The target is the IprA winged helix-turn-helix domain-containing protein from Cronobacter.

Target sequence: MNHYPLPPRPDAQINALINAFHCHGTIKEYPRGSCLAQNEESVNILLSGSLALTRDWDNLIFFETNRPNIFGISLQSNNARFEHFRLIIKEDSLVKRISRADFLAVIEEQKLWKELSHVISFYYHVLLWKNYHFYAADSYMLVRKSLITLGEMPLESRININASQYITSTTNLSKSYVMKVIQELRKGGYIEIQRGRLITIGKLPQKY

Starting minibinder sequence: GLTEEELKAIESPQGFMIYMMAELLKTFVEVLVKKAGDKETAKELLEFLKEAVKHLDPDVAEYFKKDIEYLEKAIKESS

Structure prediction before any mutation:
């Protein structure tokens, strides 16, 4: 992990791109829990709040952010692949939607292709970093971290969350491995699970 | 849509991420080659990718070999 750090987020380029669209698109407010379809005809800009880019059939999370960001910037629009992505609003958010045609026209008019290339490159770095960590990271430590995060939520909140599904969506680990770890932590008395919900969490072992 | 082989490959979280990364790189190369001429950003990404694959299992690293070659070609052809 320390041998493969992410590059810094390209805030200057992201801000320059967002500022270029100040007179374009439609801004809407979205409450927590809203779902926006990701499609080939539009670009979505997170202006404030928080969201996750997910795969629709299992809610696998590819990106999460609580900072301004741009989604749907792929130029490849030769099939229905984008219809499997959704933007899930994680806290009340302000989102600007722009047609792809308008987005590209503004980029060309204002000569912002270099800024766009920096942003695309950063997304590639992030995905590569996540891919690296599937093979290099201690899988137990990923489950442990996800469980601790879930356990820090108020009981009222986490009682509505399936623990194994939460862990698989946040770690990209197999369901069978996650279930094995949960089962063994439960047998060891480190956690209490009822009907798939995390009820109590004790001090988790550092190593498994 | 996607071929039967492609559908099988993207079922896993990792396979889907690898597929997404290949598509994103195609967009980056098109922006680089056709629009921006941003050779320095492309070189930075290429060096990052080359370094990253040294730390992956050989069978995973092989999935990125095509991406490396594609990016190298794009850099060489940009003016």
């Amino acid at each position: 992990m320390n041998h493969y750090p992410l590059p810094p987020r390209p805030d200057a380029q992201i801000n320059a791109l967002i500022n270029a669209f100040h007179c374009h698109g439609t801004i809407k407010e979205y409450p927590r829990g809203s779902c926006l379809a990701q499609n080939e005809e539009s670009v979505n800009i997170l202006l404030s709040g928080s969201l996750a880019l997910t795969r629709d059939w299992d809610n696998l999370i590819f990106f999460e952010t609580n900072r301004p960001n741009i989604f749907g910037i792929s130029l490849q629009s030769n099939n229905a692949r984008f219809e499997h992505f959704r933007l899930i609003i994680k806290e009340d958010s302000l989102v600007k939607r722009i047609s792809r045609a308008d987005f590209l026209a503004v980029i060309e008019e204002q000569k912002l292709w270099k800024e766009l290339s920096h942003v695309i490159s950063f997304y590639y770095h992030v995905l590569l970093w996540k891919n690296y960590h599937f093979y290099a990271a201690d899988s137990y430590m990923l489950v442990r971290k996800s469980l601790i995060t879930l356990g820090e939520m108020p009981l009222e909140s986490r009682i509505n969350i399936n623990a194994s599904q939460y862990i698989t969506s946040t770690t990209n680990l197999s369901k069978s491995y996650v279930m094995k770890v949960i089962q063994e932590l439960r047998k060891g008395g480190y956690i209490e699970i009822q009907r798939g919900r995390l009820i109590t969490i004790g001090k988790l072992p550092q190593k498994y | 849509g996607l071929t039967e082989e492609e559908l099988k490959a993207i079922e896993s979280p990792q396979g889907f991420m690898i597929y997404m990364m290949a598509e994103l790189l195609k967009t980056f190369v098109e922006v680089l080659v056709k629009k921006a001429g941003d050779k320095e950003t492309a070189k930075e990404l290429l060096e990052f990718l080359k370094e990253a694959v040294k730390h992956l299992d050989p069978d995973v690293a092989e999935y990125f070999k095509k991406d490396i070659e594609y990016l190298e070609k794009a850099i060489k052809e940009s003016s």

All structures and outcomes here are computed predictions, not laboratory measurements.

## Variant 1

Glu30Gln and Asp67Ala alter the starting binder, where Glu30 rests against target Leu75 and Asp67 hydrogen-bonds to target Tyr124. The variant is predicted to be much the weaker binder. It cannot be placed reliably on the target, so contacts offer no explanation.

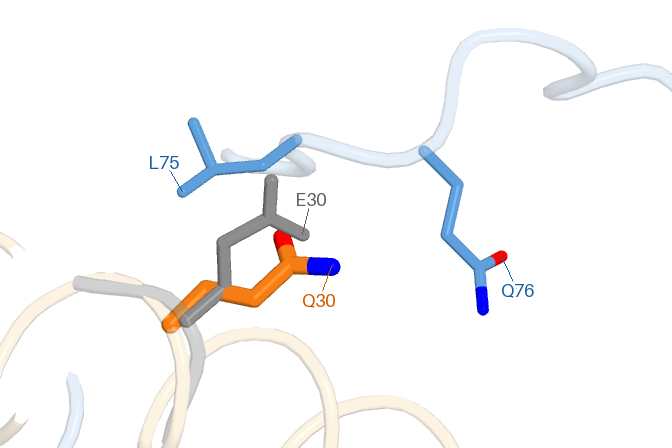
Glu30Gln near target Leu75 and Gln76, with the old side chain gray, the new one orange and target residues blue. Only one of the repeated predictions is pictured each time, with dashes for its possible hydrogen bonds; the discussion ignores those that don't recur across predictions.

## Variant 2

Val31Ile and Leu45Lys also alter the starting binder. Val31 touches target Leu75, Trp113 and Ser117; Leu45 touches target Tyr124 and His125. Predicted binding improves greatly, making this the current lead.

Ile31 additionally reaches target Leu116, while Lys45 hydrogen-bonds to target Ser121 and His125 and, through its backbone, Tyr124. Fuller hydrophobic packing and a better polar match may both contribute.

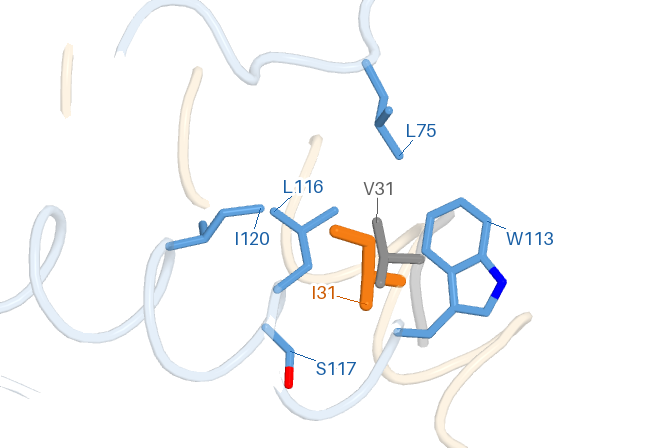
Val31Ile among target Leu75, Trp113, Leu116 and Ser117.

## Variant 3

Ile31Met and Lys35Asn change two contacts with target Trp113, and Phe48Met replaces a ring lying against target Tyr4, His125 and Leu128. As a result, computed affinity decreases sharply.

Met31 keeps target Trp113 but trades Leu75, Leu116 and Ser117 for Ile73, and Met48 moves to target Tyr124. Binder Thr27 loses its hydrogen bonds to target Ser74 and Leu75, suggesting a poorer fit along that loop.

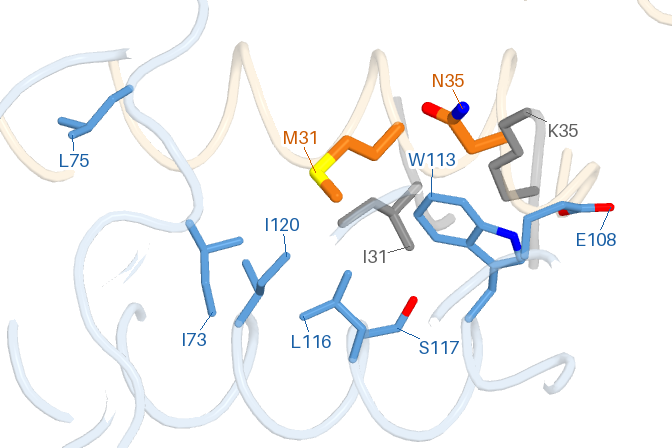
Ile31Met and Lys35Asn near target Ile73, Leu75 and Trp113.

## Variant 4

Leu2Gly, Phe16His and Leu25Ala come together. Leu2 grazes target His84, Phe16 sits among target Arg55, Trp57, Phe62 and Phe85, and Leu25 meets target Tyr124. The prediction flags a large affinity loss.

His16 hydrogen-bonds to target Arg55 but loses Phe62, while Gly2 and Ala25 make little or no contact. Reduced hydrophobic burial is a plausible cause.

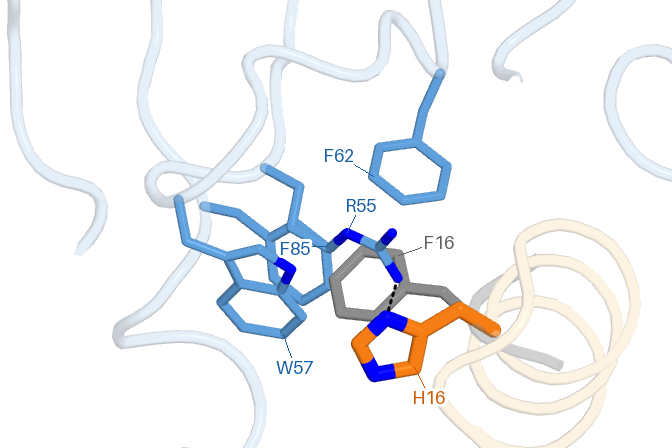
Phe16His among target Arg55, Trp57, Phe62 and Phe85.

## Variant 5

Glu11Trp and Ala52Tyr enlarge residues that only brush target Arg55 and Asn131, respectively. Built from the current lead, this variant is modelled as a far weaker binder.

The Trp11 backbone hydrogen-bonds to target Arg55 and Tyr52 meets target Leu128, but the binder shifts and its Thr27 loses both hydrogen bonds. The added bulk may push it out of position.

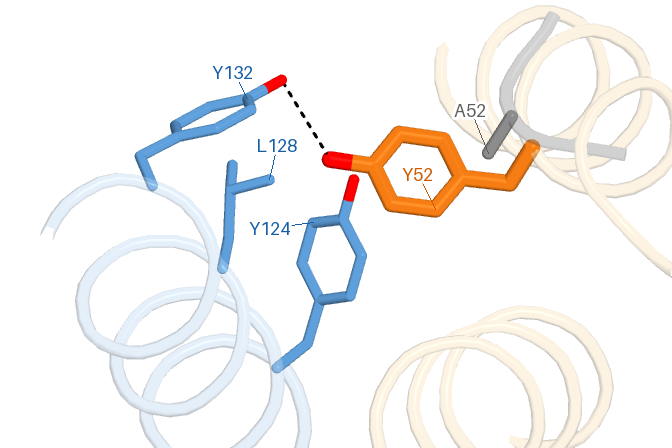
Ala52Tyr near target Tyr124, Leu128 and Tyr132, with the old binder overlaid on the new pose.

## Variant 6

Lys35Asn, Phe48Tyr and Asp57Glu are combined. Lys35 touches target Trp113, Phe48 lies against target Tyr4, His125 and Leu128, and Asp57 has no lasting target partner. Predicted binding improves, and this becomes the current lead.

All three positions keep the same contacts, leaving the gain unexplained.

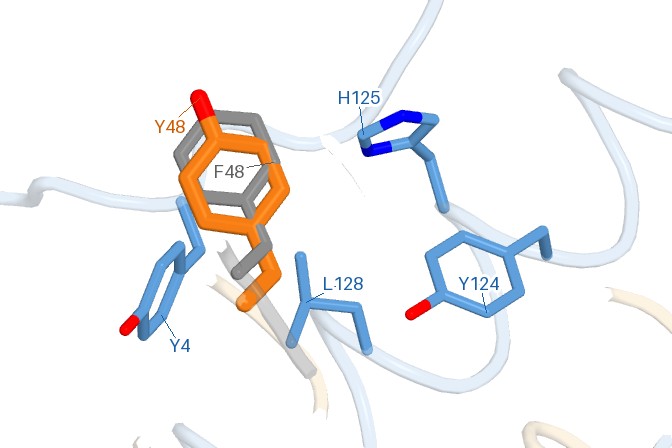
Phe48Tyr beside target Tyr4, His125 and Leu128.

## Variant 7

Phe16Val, Met20Ser and Met21Phe alter the binder's second helix, alongside Tyr48Met in its third. Phe16 and Met20 share target Phe62 and Phe85, while Met21 and Tyr48 share target Leu128. With these substitutions, expected affinity falls steeply.

The binder adopts a different pose: Val16 disengages, Ser20 hydrogen-bonds to the target's Asn79 backbone, and Phe21 meets target Ile120, Tyr123, Tyr124 and Leu127. Shrinking two hydrophobic side chains probably helps dislodge the helix.

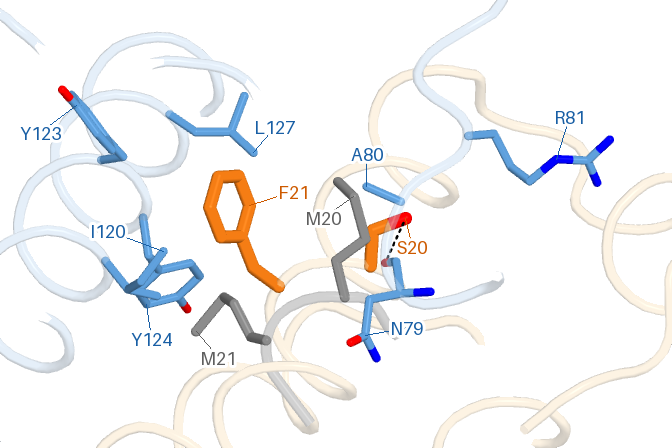
Met21Phe and Met20Ser near target Asn79, Tyr123 and Tyr124, with the old binder overlaid on the new pose.

## Variant 8

The substitutions are Met17Ile, Leu24His, Lys45Ile and Tyr48Leu. Met17 touches target Phe62, Lys130 and Asn131, Leu24 touches target Tyr123 and Tyr124, and Lys45 and Tyr48 both engage target His125. Modelling points to a large affinity loss.

Ile17 adds target Leu127 and Phe134, but His24 leaves the tyrosines for target Ser74, and Leu48 loses target Tyr4. Ile45 cannot make lysine's side-chain hydrogen bonds. These losses likely outweigh the added packing.

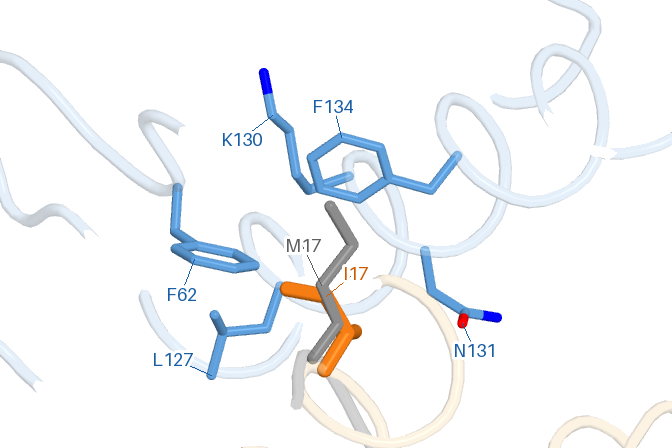
Met17Ile among target Phe62, Leu127, Lys130, Asn131 and Phe134.

## Variant 9

Leu7Arg and Glu57Arg change residues without stable target contacts, while Leu24Phe enlarges one against target Tyr123 and Tyr124. The variant is predicted to bind far more weakly than the current lead.

Arg7 reaches target Trp57, Phe24 trades target Tyr124 for Ile120 and Leu127, and binder Lys45 loses its bond to target Ser121. The ring may be too bulky here, though the arginines could also matter.

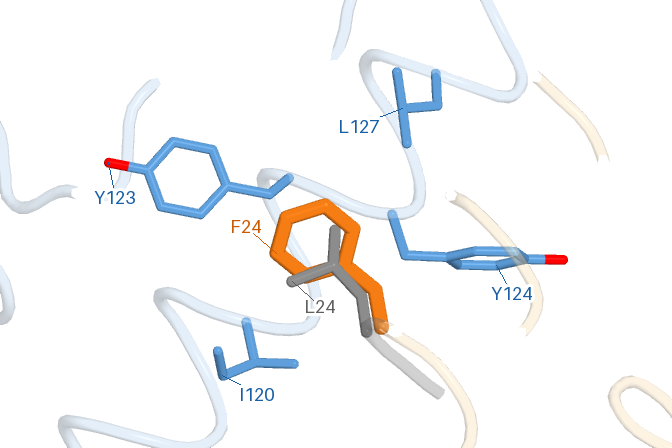
Leu24Phe among target Ile120, Tyr123, Tyr124 and Leu127.

## Variant 10

Ile10Met, Tyr19Trp and Tyr48Met are paired with no other change. Ile10 touches target Trp57, Tyr19 hydrogen-bonds to target Arg81, and Tyr48 covers target Tyr4, His125 and Leu128. Computed binding afterward is greatly reduced.

Those interactions disappear, although Trp19 leans on target Arg81 and Phe85. Met48 moves to target Tyr124, and binder Lys45 loses its bonds to target Ser121 and Tyr124. Disturbance of the binder's third helix may contribute.

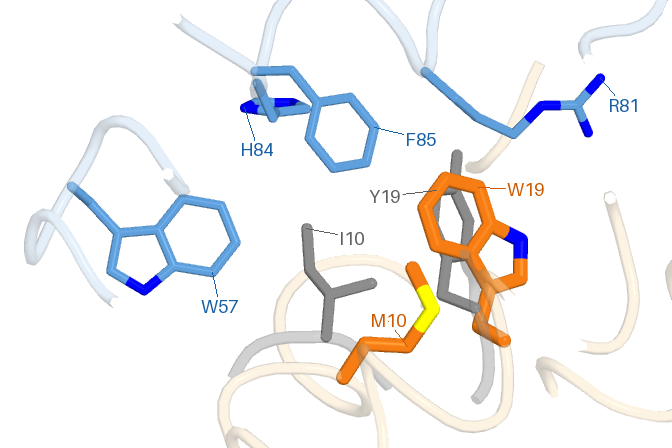
Tyr19Trp and Ile10Met near target Trp57, Arg81 and Phe85.

## Variant 11

This variant carries Ile31Val, Val33Pro, Lys45Ile and His55Asn. Ile31 touches target Leu75, Trp113 and Leu116, and Val33 has no regular partner. Lys45 hydrogen-bonds to target Ser121 and His125, and His55 to target Tyr135. Predicted affinity drops sharply as a result.

Val31 retains only target Trp113, Ile45 only target Tyr124, and Asn55 disengages. Giving up the contacts gained in variant 2 is a likely cause.

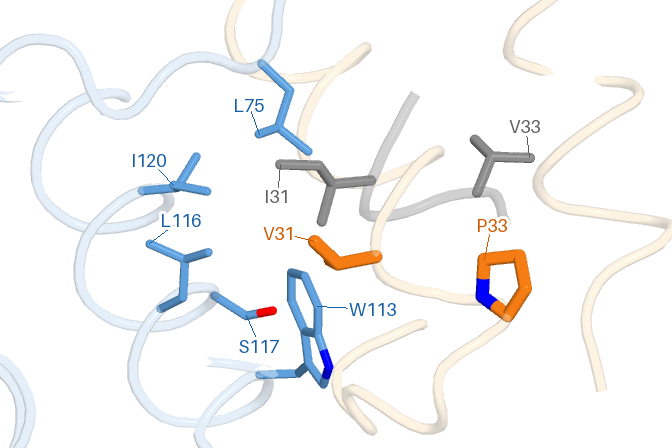
Ile31Val and Val33Pro with target Leu75, Trp113 and Leu116.

## Variant 12

Gln14Ser and Tyr63Lys accompany Lys45Ile and His55Asn. Gln14 and His55 contact target Tyr135, Tyr63 hydrogen-bonds to target Arg81, and Lys45 bridges target Ser121 and His125. The prediction flags an affinity loss.

The binder shifts, carrying Ile45 to target Trp113 and Ser117. Ser14 hydrogen-bonds to target Asn131 and Ser139, while Lys63 detaches. Lys45 may help hold the original alignment, though its effect is not isolated.

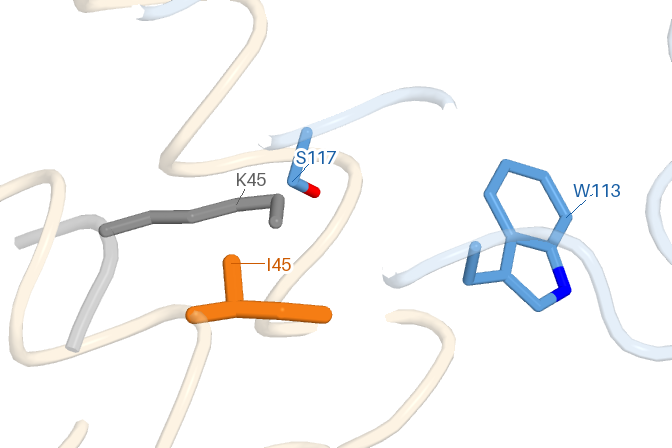
Lys45Ile near target Trp113 and Ser117, with the old binder overlaid on the new pose.

## Variant 13

Phe28Leu removes a ring touching target Ile120, and Tyr48Gln removes one touching target Tyr4, His125 and Leu128. The modelled binder is neither stronger nor weaker, so the current lead stays.

Leu28 contacts target Ser117, Ile120 and Ser121, whereas Gln48 only skims target Tyr124. Either both rings are dispensable or the substitutions offset each other.

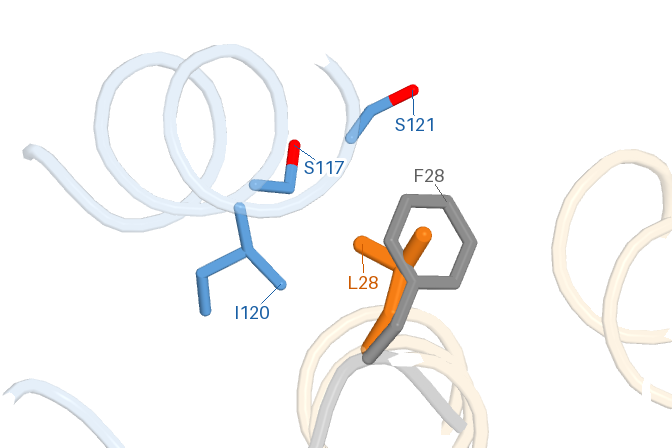
Phe28Leu beside target Ser117, Ile120 and Ser121.

## Variant 14

Tyr19Lys and His55Asn replace residues hydrogen-bonded to target Arg81 and Tyr135, respectively; Val33Pro and Ile68Val change residues without persistent target contacts. Predicted binding improves, and all four enter the current lead.

Lys19 now lies against target Phe82, as do binder Ile10 and Phe16, while Asn55 still touches target Tyr135. Packing around Phe82 may repay the lost hydrogen bonds, but no single substitution can be credited.

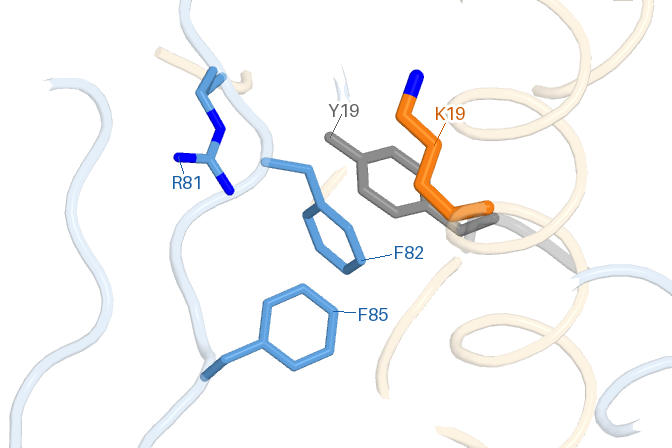
Tyr19Lys near target Arg81, Phe82 and Phe85.

## Variant 15

Leu2Val, Met20Val, Met21Tyr and Glu51Ile are combined. Leu2 grazes target Phe82 and His84, and Met20 touches target Leu53, Phe62, Phe82 and Leu127. Met21 meets target Tyr124, Leu127 and Leu128, and Glu51 hydrogen-bonds to target Tyr4. Computed affinity decreases greatly.

Tyr21 adds hydrogen bonds to the target backbone, but Val20 loses target Leu53 and Phe62, and Ile51 disengages. Valine may be too short to replace methionine here.

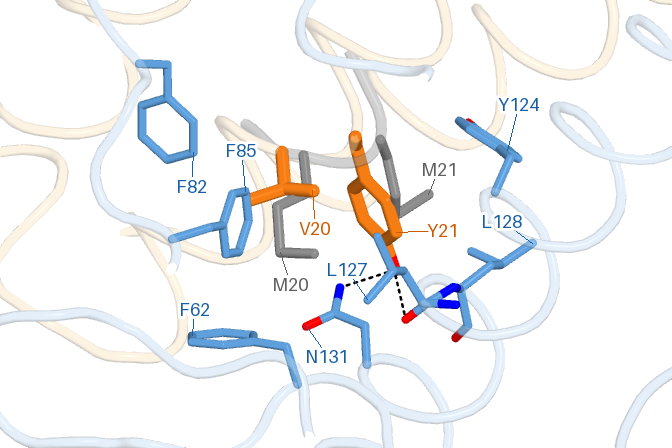
Met21Tyr and Met20Val among target Phe62, Phe82, Leu127 and Leu128.

## The design and its interface

Variant 14 is the best overall, with predicted binding far stronger than the starting design's. It carries Tyr19Lys, Val31Ile, Val33Pro, Lys35Asn, Leu45Lys, Phe48Tyr, His55Asn, Asp57Glu and Ile68Val.

Final sequence: GLTEEELKAIESPQGFMIKMMAELLKTFVEILPKNAGDKETAKEKLEYLKEAVKNLEPDVAEYFKKDVEYLEKAIKESS

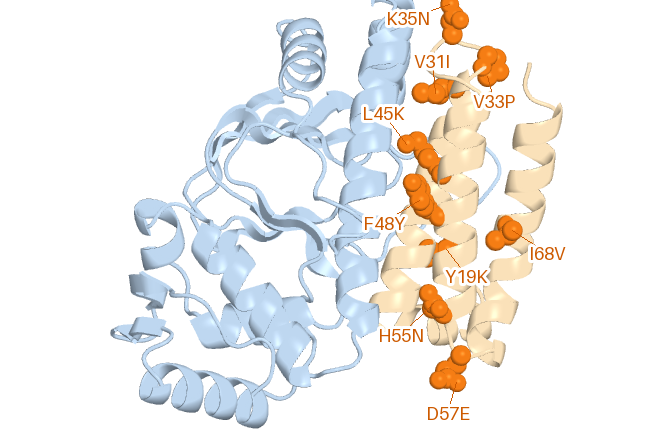
The final complex, with the target pale blue, the binder pale orange and side chains that differ from the start as orange spheres.

Every variant combines substitutions, so preferences at single positions are inferences. The predictions favor a hydrophobic face on the binder's second helix: Phe16 and the long Met20 against target Phe62 and Phe82, Met21 and Leu24 around target Tyr124, and branched Ile31 against target Trp113 and Leu116. They also favor polar anchors, with binder Thr27 bonding to target Ser74 and Leu75, and binder Lys45 to target Ser121 and His125. Binder positions 28 and 48 need not be aromatic, at least when changed together to leucine and glutamine.

The predictions disfavor smaller or polar residues at binder positions 16 and 20, rings at 21 and 24, isoleucine at 45, and added bulk at 11 and 52 together.